The target is a transcriptional regulator-like protein from Paenibacillus larvae.

Target sequence: MAHEMWELYSRVAQSAALGDVRAWAKLDLTMPQLKILLILSKKEASIGHLADLLDTTMPSMTGIIDRLEKLELVERTVSVEDRRSTLVRMTPKSRELIANLYSSGHGKFEQIMSMMSPLEREMVDLGLRIFVQALERYQEEPANSVHRTGAAFIK

Starting minibinder: SLSFMDHDIIGLLVQELANELTDDGKEVLFRADSAYEAGDYDKAEDILDDAIKSDVPKDDKKKIMNFFSDDDEDYLENVYDAIDKHNN

Predicted structure:
Amino acid sequence: MAHEMWELYSRVAQSAALGDVRAWAKLDLTMPQLKILLILSKKEASIGHLADLLDTTMPSMTGIIDRLEKLELVERTVSVEDRRSTLVRMTPKSRELIANLYSSGHGKFEQIMSMMSPLEREMVDLGLRIFVQALERYQEEPANSVHRTGAAFIK
Amino acid sequence: SLSFMDHDIIGLLVQELANELTDDGKEVLFRADSAYEAGDYDKAEDILDDAIKSDVPKDDKKKIMNFFSDDDEDYLENVYDAIDKHNN
Repeated sequence: MAHEMWELYSRVAQSAALGDVRAWAKLDLTMPQLKILLILSKKEASIGHLADLLDTTMPSMTGIIDRLEKLELVERTVSVEDRRSTLVRMTPKSRELIANLYSSGHGKFEQIMSMMSPLEREMVDLGLRIFVQALERYQEEPANSVHRTGAAFIK
Repeated sequence: SLSFMDHDIIGLLVQELANELTDDGKEVLFRADSAYEAGDYDKAEDILDDAIKSDVPKDDKKKIMNFFSDDDEDYLENVYDAIDKHNN
């Protein structure tokens, strides 16, 4: 079938993807909680900013933050620039979860590469370079902005 | 906002949940998630409300409702009670 390369890509992505998502799945986090943690992994944010990003109300966001704080995944702090503004940031516990997720994926990739001969690694490198170049051209088209595989989330 | 990698992580976690569901549960999960992606929150809520009353196994219903909730235990208990009454 013409889709054999898609099947190969899917097997690689699933096997070489961030390998320890199951630790996150065991936390039984809700979709809003997941989105908040991923946003905060980049920069701390006020509750008002988070409410705007998730298109929800301040009371609803406050409730979600309270539950994440109870789980010890986020903490509140006071903004240096505006002492009336409460900032939310990840705790060391949740930062470690994020860091382990990314590092386990990279380590798994390196182990897989070590199973190949030097010539095989060169061939994979060429194939990946070609694919990335095509992906970059695809992403330059306005209609093809970032998408999640098999799922949809609010921007 | 969310990066490309962040969307992949969320998608992988949705798929991990789907792997625990029956085919009927997967249908509900992906339909609801697709409606949230489109910003059609009313449609997503309708899909979830309809699922409570459906023949989808109750364990699937509970996992799906928990995933899309804000984990308010009082709300979840009311939803779980409704599911249990329907799947008696």

All structures and binding effects described here are computed predictions, not measurements.

## Candidate 1: Ile10Ser and Leu13Phe

In the binder's first helix, Ile10 rests against target Leu38 and Phe153, and Leu13 against target Val21, Trp24, Ala25 and Leu34. What Ile10Ser and Leu13Phe do to predicted binding is weaken it greatly, so the starting design remains the current lead. No reliable complex emerges. Serine may give up hydrophobic packing, phenylalanine may crowd its site, or both.

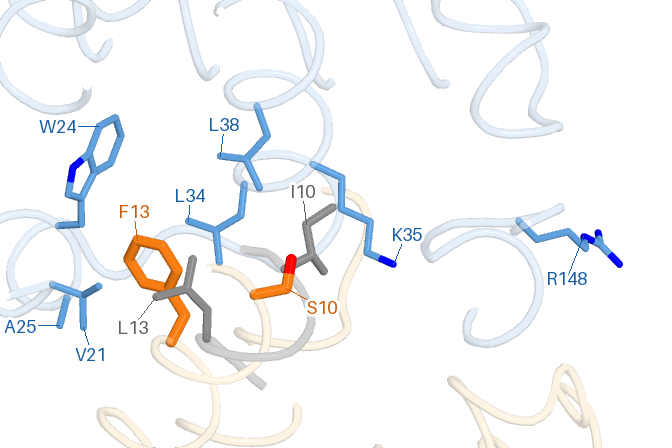
Leu13Phe and Ile10Ser, with old side chains in gray and new in orange, beside target Val21, Trp24, Leu34 and Leu38 in blue. These views use one predicted model apiece and draw its polar contacts as dashes; some don't hold up in repeat predictions, and the text doesn't count them.

## Candidate 2: Tyr41Arg and Ser69Thr

Binder Tyr41, in helix 3, contacts target Ile154, while loop residue Ser69 grazes target Thr30 and Pro32. Tyr41Arg and Ser69Thr likely make the modelled binder neither tighter nor looser, and are not kept. In a shifted pose, Arg41 lies against target Lys155 and hydrogen-bonds to its backbone, perhaps an even trade. Thr69 stays peripheral.

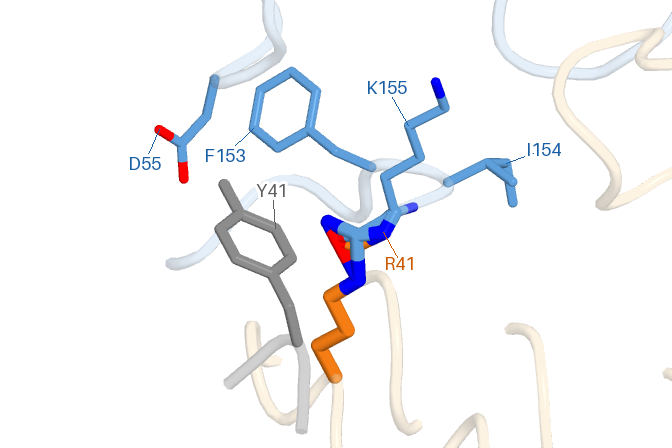
Tyr41Arg beside target Phe153, Ile154 and Lys155.

## Candidate 3: Phe67Val and Ser69Gly

Binder Phe67, in helix 4, packs against target Met31 and Leu34 and shares a backbone hydrogen bond with Met31; Ser69 sits at the interface edge. The forecast for Phe67Val and Ser69Gly on the target: severe impairment. Both are dropped, and the binder cannot be placed confidently. Valine may be too small to replace the ring, and glycine may loosen the loop.

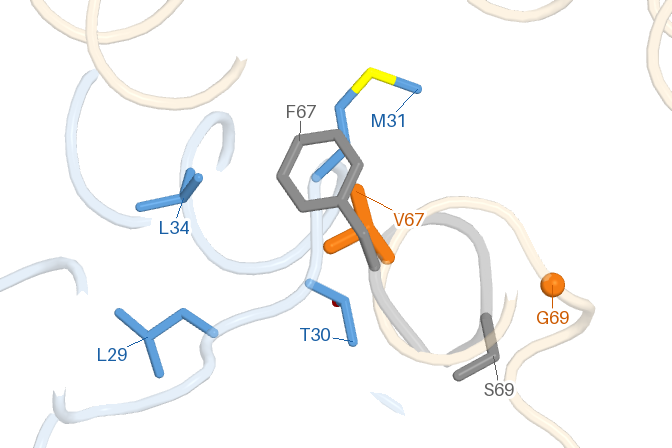
Phe67Val and Ser69Gly, laid onto the earlier pose, near target Thr30, Met31 and Leu34.

## Candidate 4: Asp33Tyr and Glu37Asp

In binder helix 2, Asp33 brushes target Met31, and Glu37 target Ala151 and Ala152. Asp33Tyr and Glu37Asp leave predicted binding about as it is, and the current lead stands. Tyr33 packs against Met31, while Asp37 has no lasting contact. The pose moves, so binder Tyr36 gains target Lys35 as binder Leu2 loses target Leu38 and Ile39, changes that may cancel.

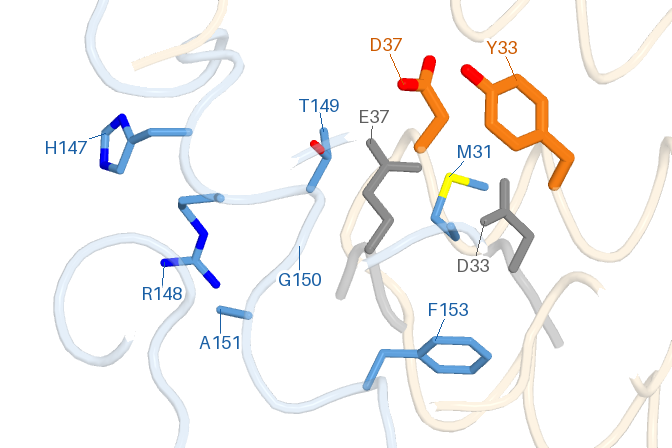
Asp33Tyr and Glu37Asp with target Met31, Ala151 and Phe153.

## Candidate 5: Phe30Met and Tyr36Phe

Also in helix 2, Phe30 has no consistent target partner, and Tyr36 only skims target Ile154. Phe30Met and Tyr36Phe are expected to make the binder neither tighter nor looser, and are set aside. Met30 remains unengaged and Phe36 just reaches target Ala152, suggesting that neither position contributes much here.

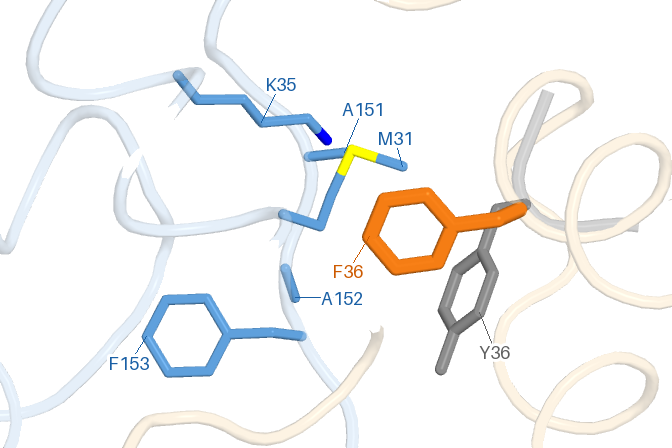
Tyr36Phe near target Met31, Lys35 and Ala152, with the old binder laid onto the new pose.

## Candidate 6: Leu13Ile and Asn66Tyr

Binder Leu13 covers target Val21, Trp24, Ala25 and Leu34, whereas Asn66, in helix 4, hardly reaches target Asp28 and Thr30. Leu13Ile and Asn66Tyr on the target: a large predicted improvement. This candidate becomes the current lead.

Ile13 retains Trp24 and Leu34. Tyr66 lies across Asp28 and Thr30 and hydrogen-bonds to the Asp28 backbone. Elsewhere, binder Asp70 gains a hydrogen bond to target Ser60, and binder Asp71 loses its salt bridge to target Arg67. Tyrosine's broad ring and polar tip plausibly suit this target loop, though neither mutation is tested alone.

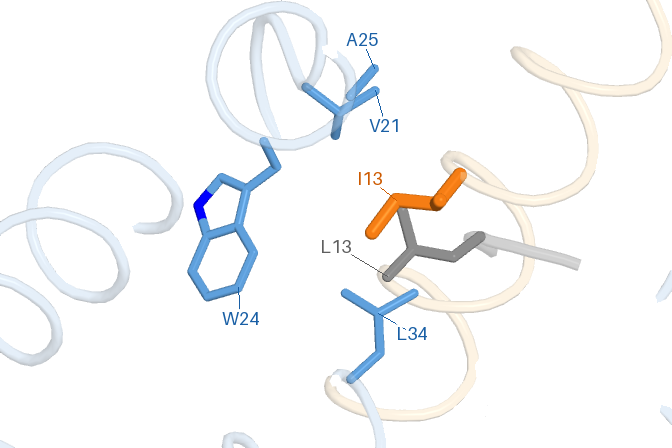
Leu13Ile among target Val21, Trp24, Ala25 and Leu34.

## Candidate 7: Asp6Phe and Asp71Ile

Binder Asp6, in helix 1, touches target Leu38 and forms a salt bridge with target Lys42; loop residue Asp71 contacts target Arg67. What Asp6Phe and Asp71Ile do to computed binding is leave it much the same, so neither is retained. The binder shifts, and Phe6 reaches target Trp24, Leu34, Leu37, Leu38 and Ile98. Ile71 keeps a backbone hydrogen bond to Arg67. Added hydrophobic packing may simply offset the lost charge pair.

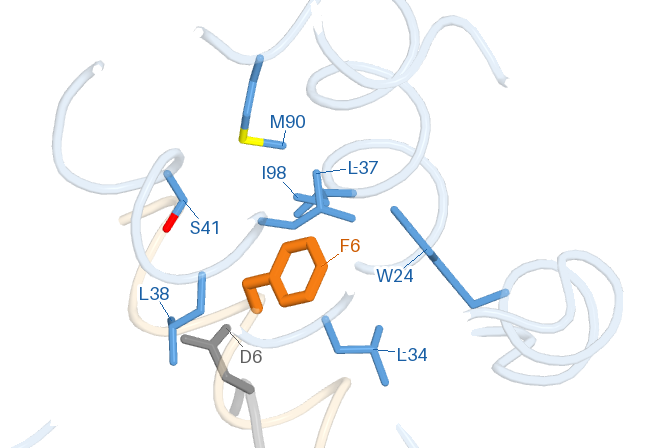
Asp6Phe with target Trp24, Leu34, Leu37, Leu38 and Ile98.

## Candidate 8: Phe4Asp and Asp8Met

In binder helix 1, Phe4 leans on target Tyr9 and Asp8 grazes target Ala13. Phe4Asp and Asp8Met are predicted to give a tighter binder than the current lead, and both are carried forward. In the adjusted pose, Asp4 has no stable contact, while Met8 meets target Ala17 and Leu18. A flexible nonpolar chain probably suits that patch better than a carboxylate, but Asp4 may also contribute.

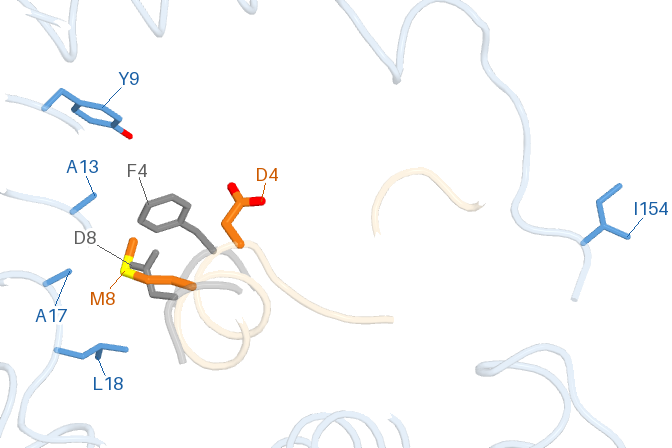
Asp8Met and Phe4Asp near target Tyr9, Ala13, Ala17 and Leu18.

## Candidate 9: Leu2Tyr and Leu12Ile

Leu2, in the binder's opening loop, contacts target Lys35 and Ile39; Leu12, in helix 1, contacts target Leu18 and Val21. Leu2Tyr and Leu12Ile on the target: a large predicted impairment, and neither stays. Tyr2 holds only Lys35, Ile12 keeps both partners, and binder Glu16 loses target Ala25 as the pose moves. Tyrosine's bulk or isoleucine's branching near the backbone may disturb the fit, but these modest contact changes do not fully explain the drop.

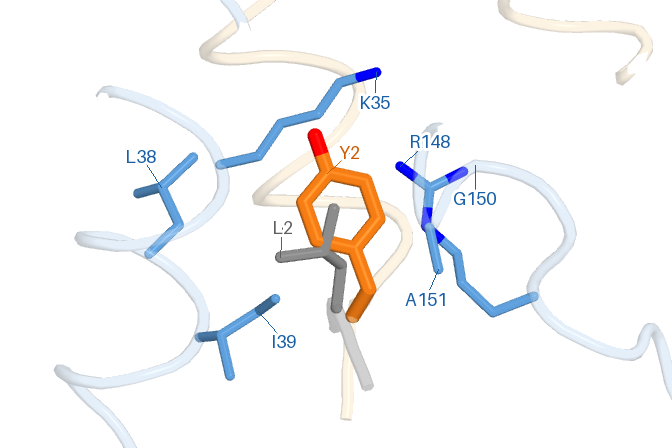
Leu2Tyr beside target Lys35, Leu38 and Ile39.

## Candidate 10: Ile10Thr and Ser69Ala

Binder Ile10 now packs against target Lys35 and Leu38, and the Ser69 backbone hydrogen-bonds to target Thr30. Ile10Thr and Ser69Ala sharply weaken predicted binding and are discarded. Thr10 touches target Met31 instead, Ala69 loses the Thr30 bond, and binder Asp70 loses its backbone bond to target Arg67. As with serine, a small polar residue may underfill position 10, although the disturbed loop could matter too.

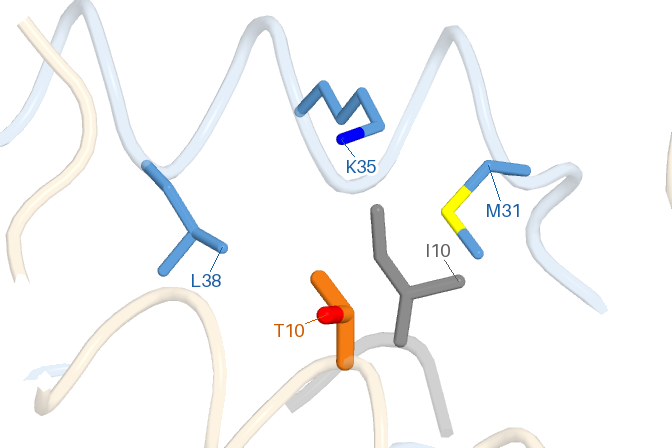
Ile10Thr with target Met31, Lys35 and Leu38.

## Candidate 11: Asp70Glu and Asp71Gly

In the loop after binder helix 4, Asp70 hydrogen-bonds to target Ser60 and touches target Ile64. Asp71 lies against target Arg67, to which both backbones bond. Asp70Glu and Asp71Gly likely make the modelled binder tighter, and both join the current lead.

Glu70 preserves the aspartate's contacts. Gly71 largely lets go, and in the shifted pose binder Asp72 forms a salt bridge with Arg67. Glycine's flexibility or glutamate's reach may allow that pairing.

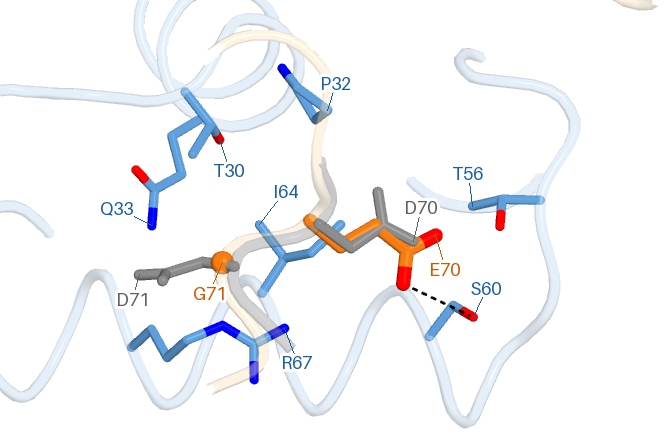
Asp70Glu and Asp71Gly near target Thr30, Ser60, Ile64 and Arg67.

## Candidate 12: Tyr66Asn and Glu70Asp

Binder Tyr66 engages target Asp28 and Thr30, and Glu70 target Ser60, Ile64 and Arg67. The forecast for the reversions Tyr66Asn and Glu70Asp: impairment, so the current lead holds. Asn66 loses the hydrogen bond and most of the packing. Asp70 gains a salt bridge to Arg67 while binder Asp72 loses its own. The result fits a useful role for Tyr66 without isolating it.

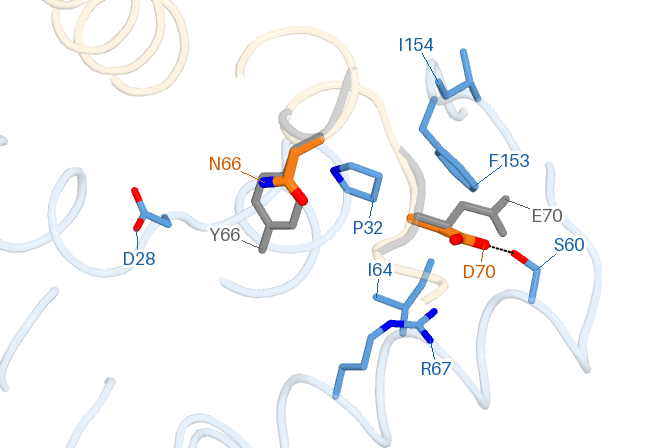
Glu70Asp and Tyr66Asn near target Asp28, Ser60 and Arg67, with the old binder laid onto the new pose.

## Candidate 13: Ile9Phe and Gly71Glu

Binder Ile9, in helix 1, nestles among target Leu18, Leu38, Leu101 and Tyr102; Gly71 scarcely meets target Thr30 and Arg67. What Ile9Phe and Gly71Glu do to predicted binding is weaken it, and neither is adopted. Phe9 gains target Trp24 but loses Leu18 and Tyr102. Glu71 hydrogen-bonds to target Gln33 and takes over the Arg67 salt bridge from Asp72, while binder Ser69 loses its bond to Thr30. The pose shifts, possibly because the larger ring displaces helix 1.

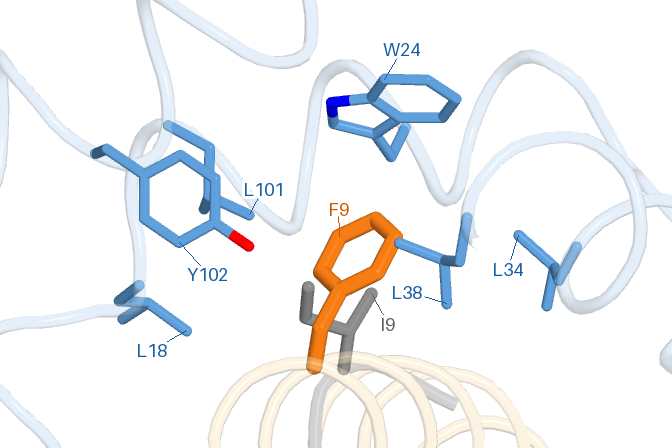
Ile9Phe among target Leu18, Trp24, Leu38, Leu101 and Tyr102.

## Candidate 14: Tyr66Met and Phe68Tyr

In binder helix 4, Tyr66 covers target Asp28 and Thr30, and Phe68 rests on target Met31. Tyr66Met and Phe68Tyr are expected to give a looser binder, leaving the current lead unchanged. The pose moves, and Met66 touches only Asp28, without the hydrogen bond. Tyr68 still meets Met31. The losses at position 66 offer a plausible explanation, but the added hydroxyl at 68 could also be costly.

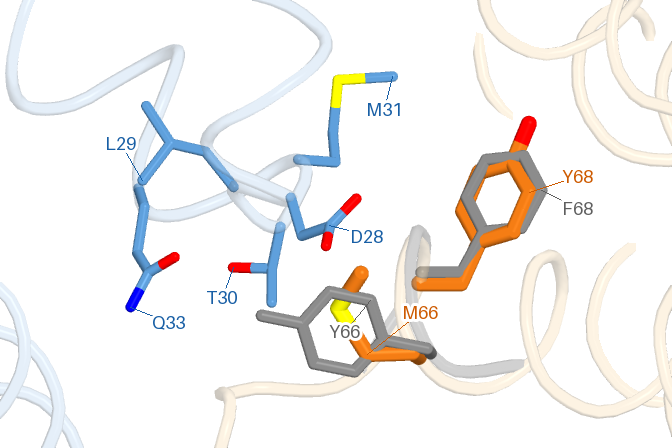
Tyr66Met and Phe68Tyr beside target Asp28, Thr30 and Met31.

## Candidate 15: Ser1Ile and Phe67Ser

The binder's terminal Ser1 brushes target Leu53, while Phe67 presses against target Thr30, Met31 and Leu34. Ser1Ile and Phe67Ser on the target: predicted impairment, and both are dropped. Ile1 finds no steady partner. Ser67 keeps the backbone bond to Met31 but loses the packing, and binder Asp72 loses its salt bridge. Together with the valine variant, this suggests that the ring itself matters.

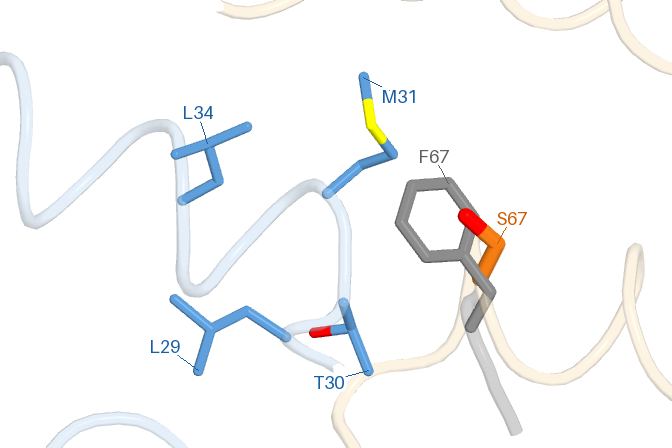
Phe67Ser with target Leu29, Thr30, Met31 and Leu34.

## The resulting design

Candidate 11 is the best overall and is predicted to bind far better than the start. It carries Phe4Asp, Asp8Met, Leu13Ile, Asn66Tyr, Asp70Glu and Asp71Gly, and its interface is modelled with confidence.

Final sequence: SLSDMDHMIIGLIVQELANELTDDGKEVLFRADSAYEAGDYDKAEDILDDAIKSDVPKDDKKKIMYFFSEGDEDYLENVYDAIDKHNN

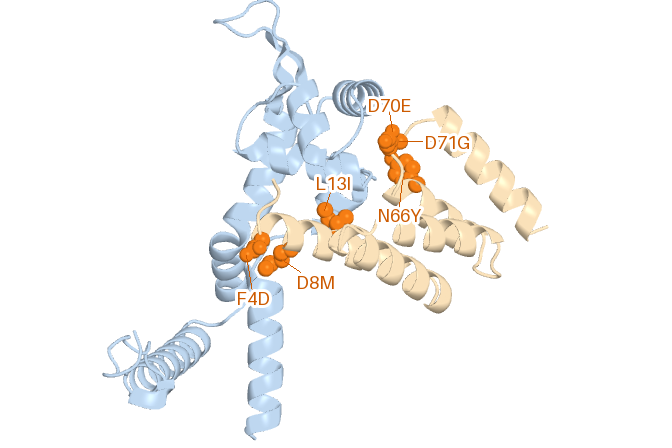
The final complex, with the target pale blue, the binder pale orange and side chains that differ from the start as orange spheres.

## What this target wants

The predictions favor an aliphatic face on binder helix 1: Met8, Ile9, Ile10, Leu12 and Ile13 against the target surface around Leu18, Val21, Trp24, Leu34 and Leu38, flanked by binder Leu2 on target Lys35 and Ile39. In helix 4 they favor aromatics, with Tyr66 bonding to the target's Asp28 backbone and Phe67 and Phe68 covering target Met31. The following loop does best with a flexible residue between two acids, Glu70 reaching target Ser60 and Asp72 pairing with target Arg67.

Because mutations come in pairs, the cautions are inferences. The predictions disfavor small polar residues at binder position 10, small replacements for Phe67, and loss of Tyr66. Aromatics at 2, 9 or 13, and glycine or alanine at 69, also appear only in candidates predicted to bind more weakly. The changes tried in helices 2 and 3 make little difference, so the predictions favor concentrating on a snug hydrophobic helix 1, the aromatics of helix 4 and the acidic loop beside them.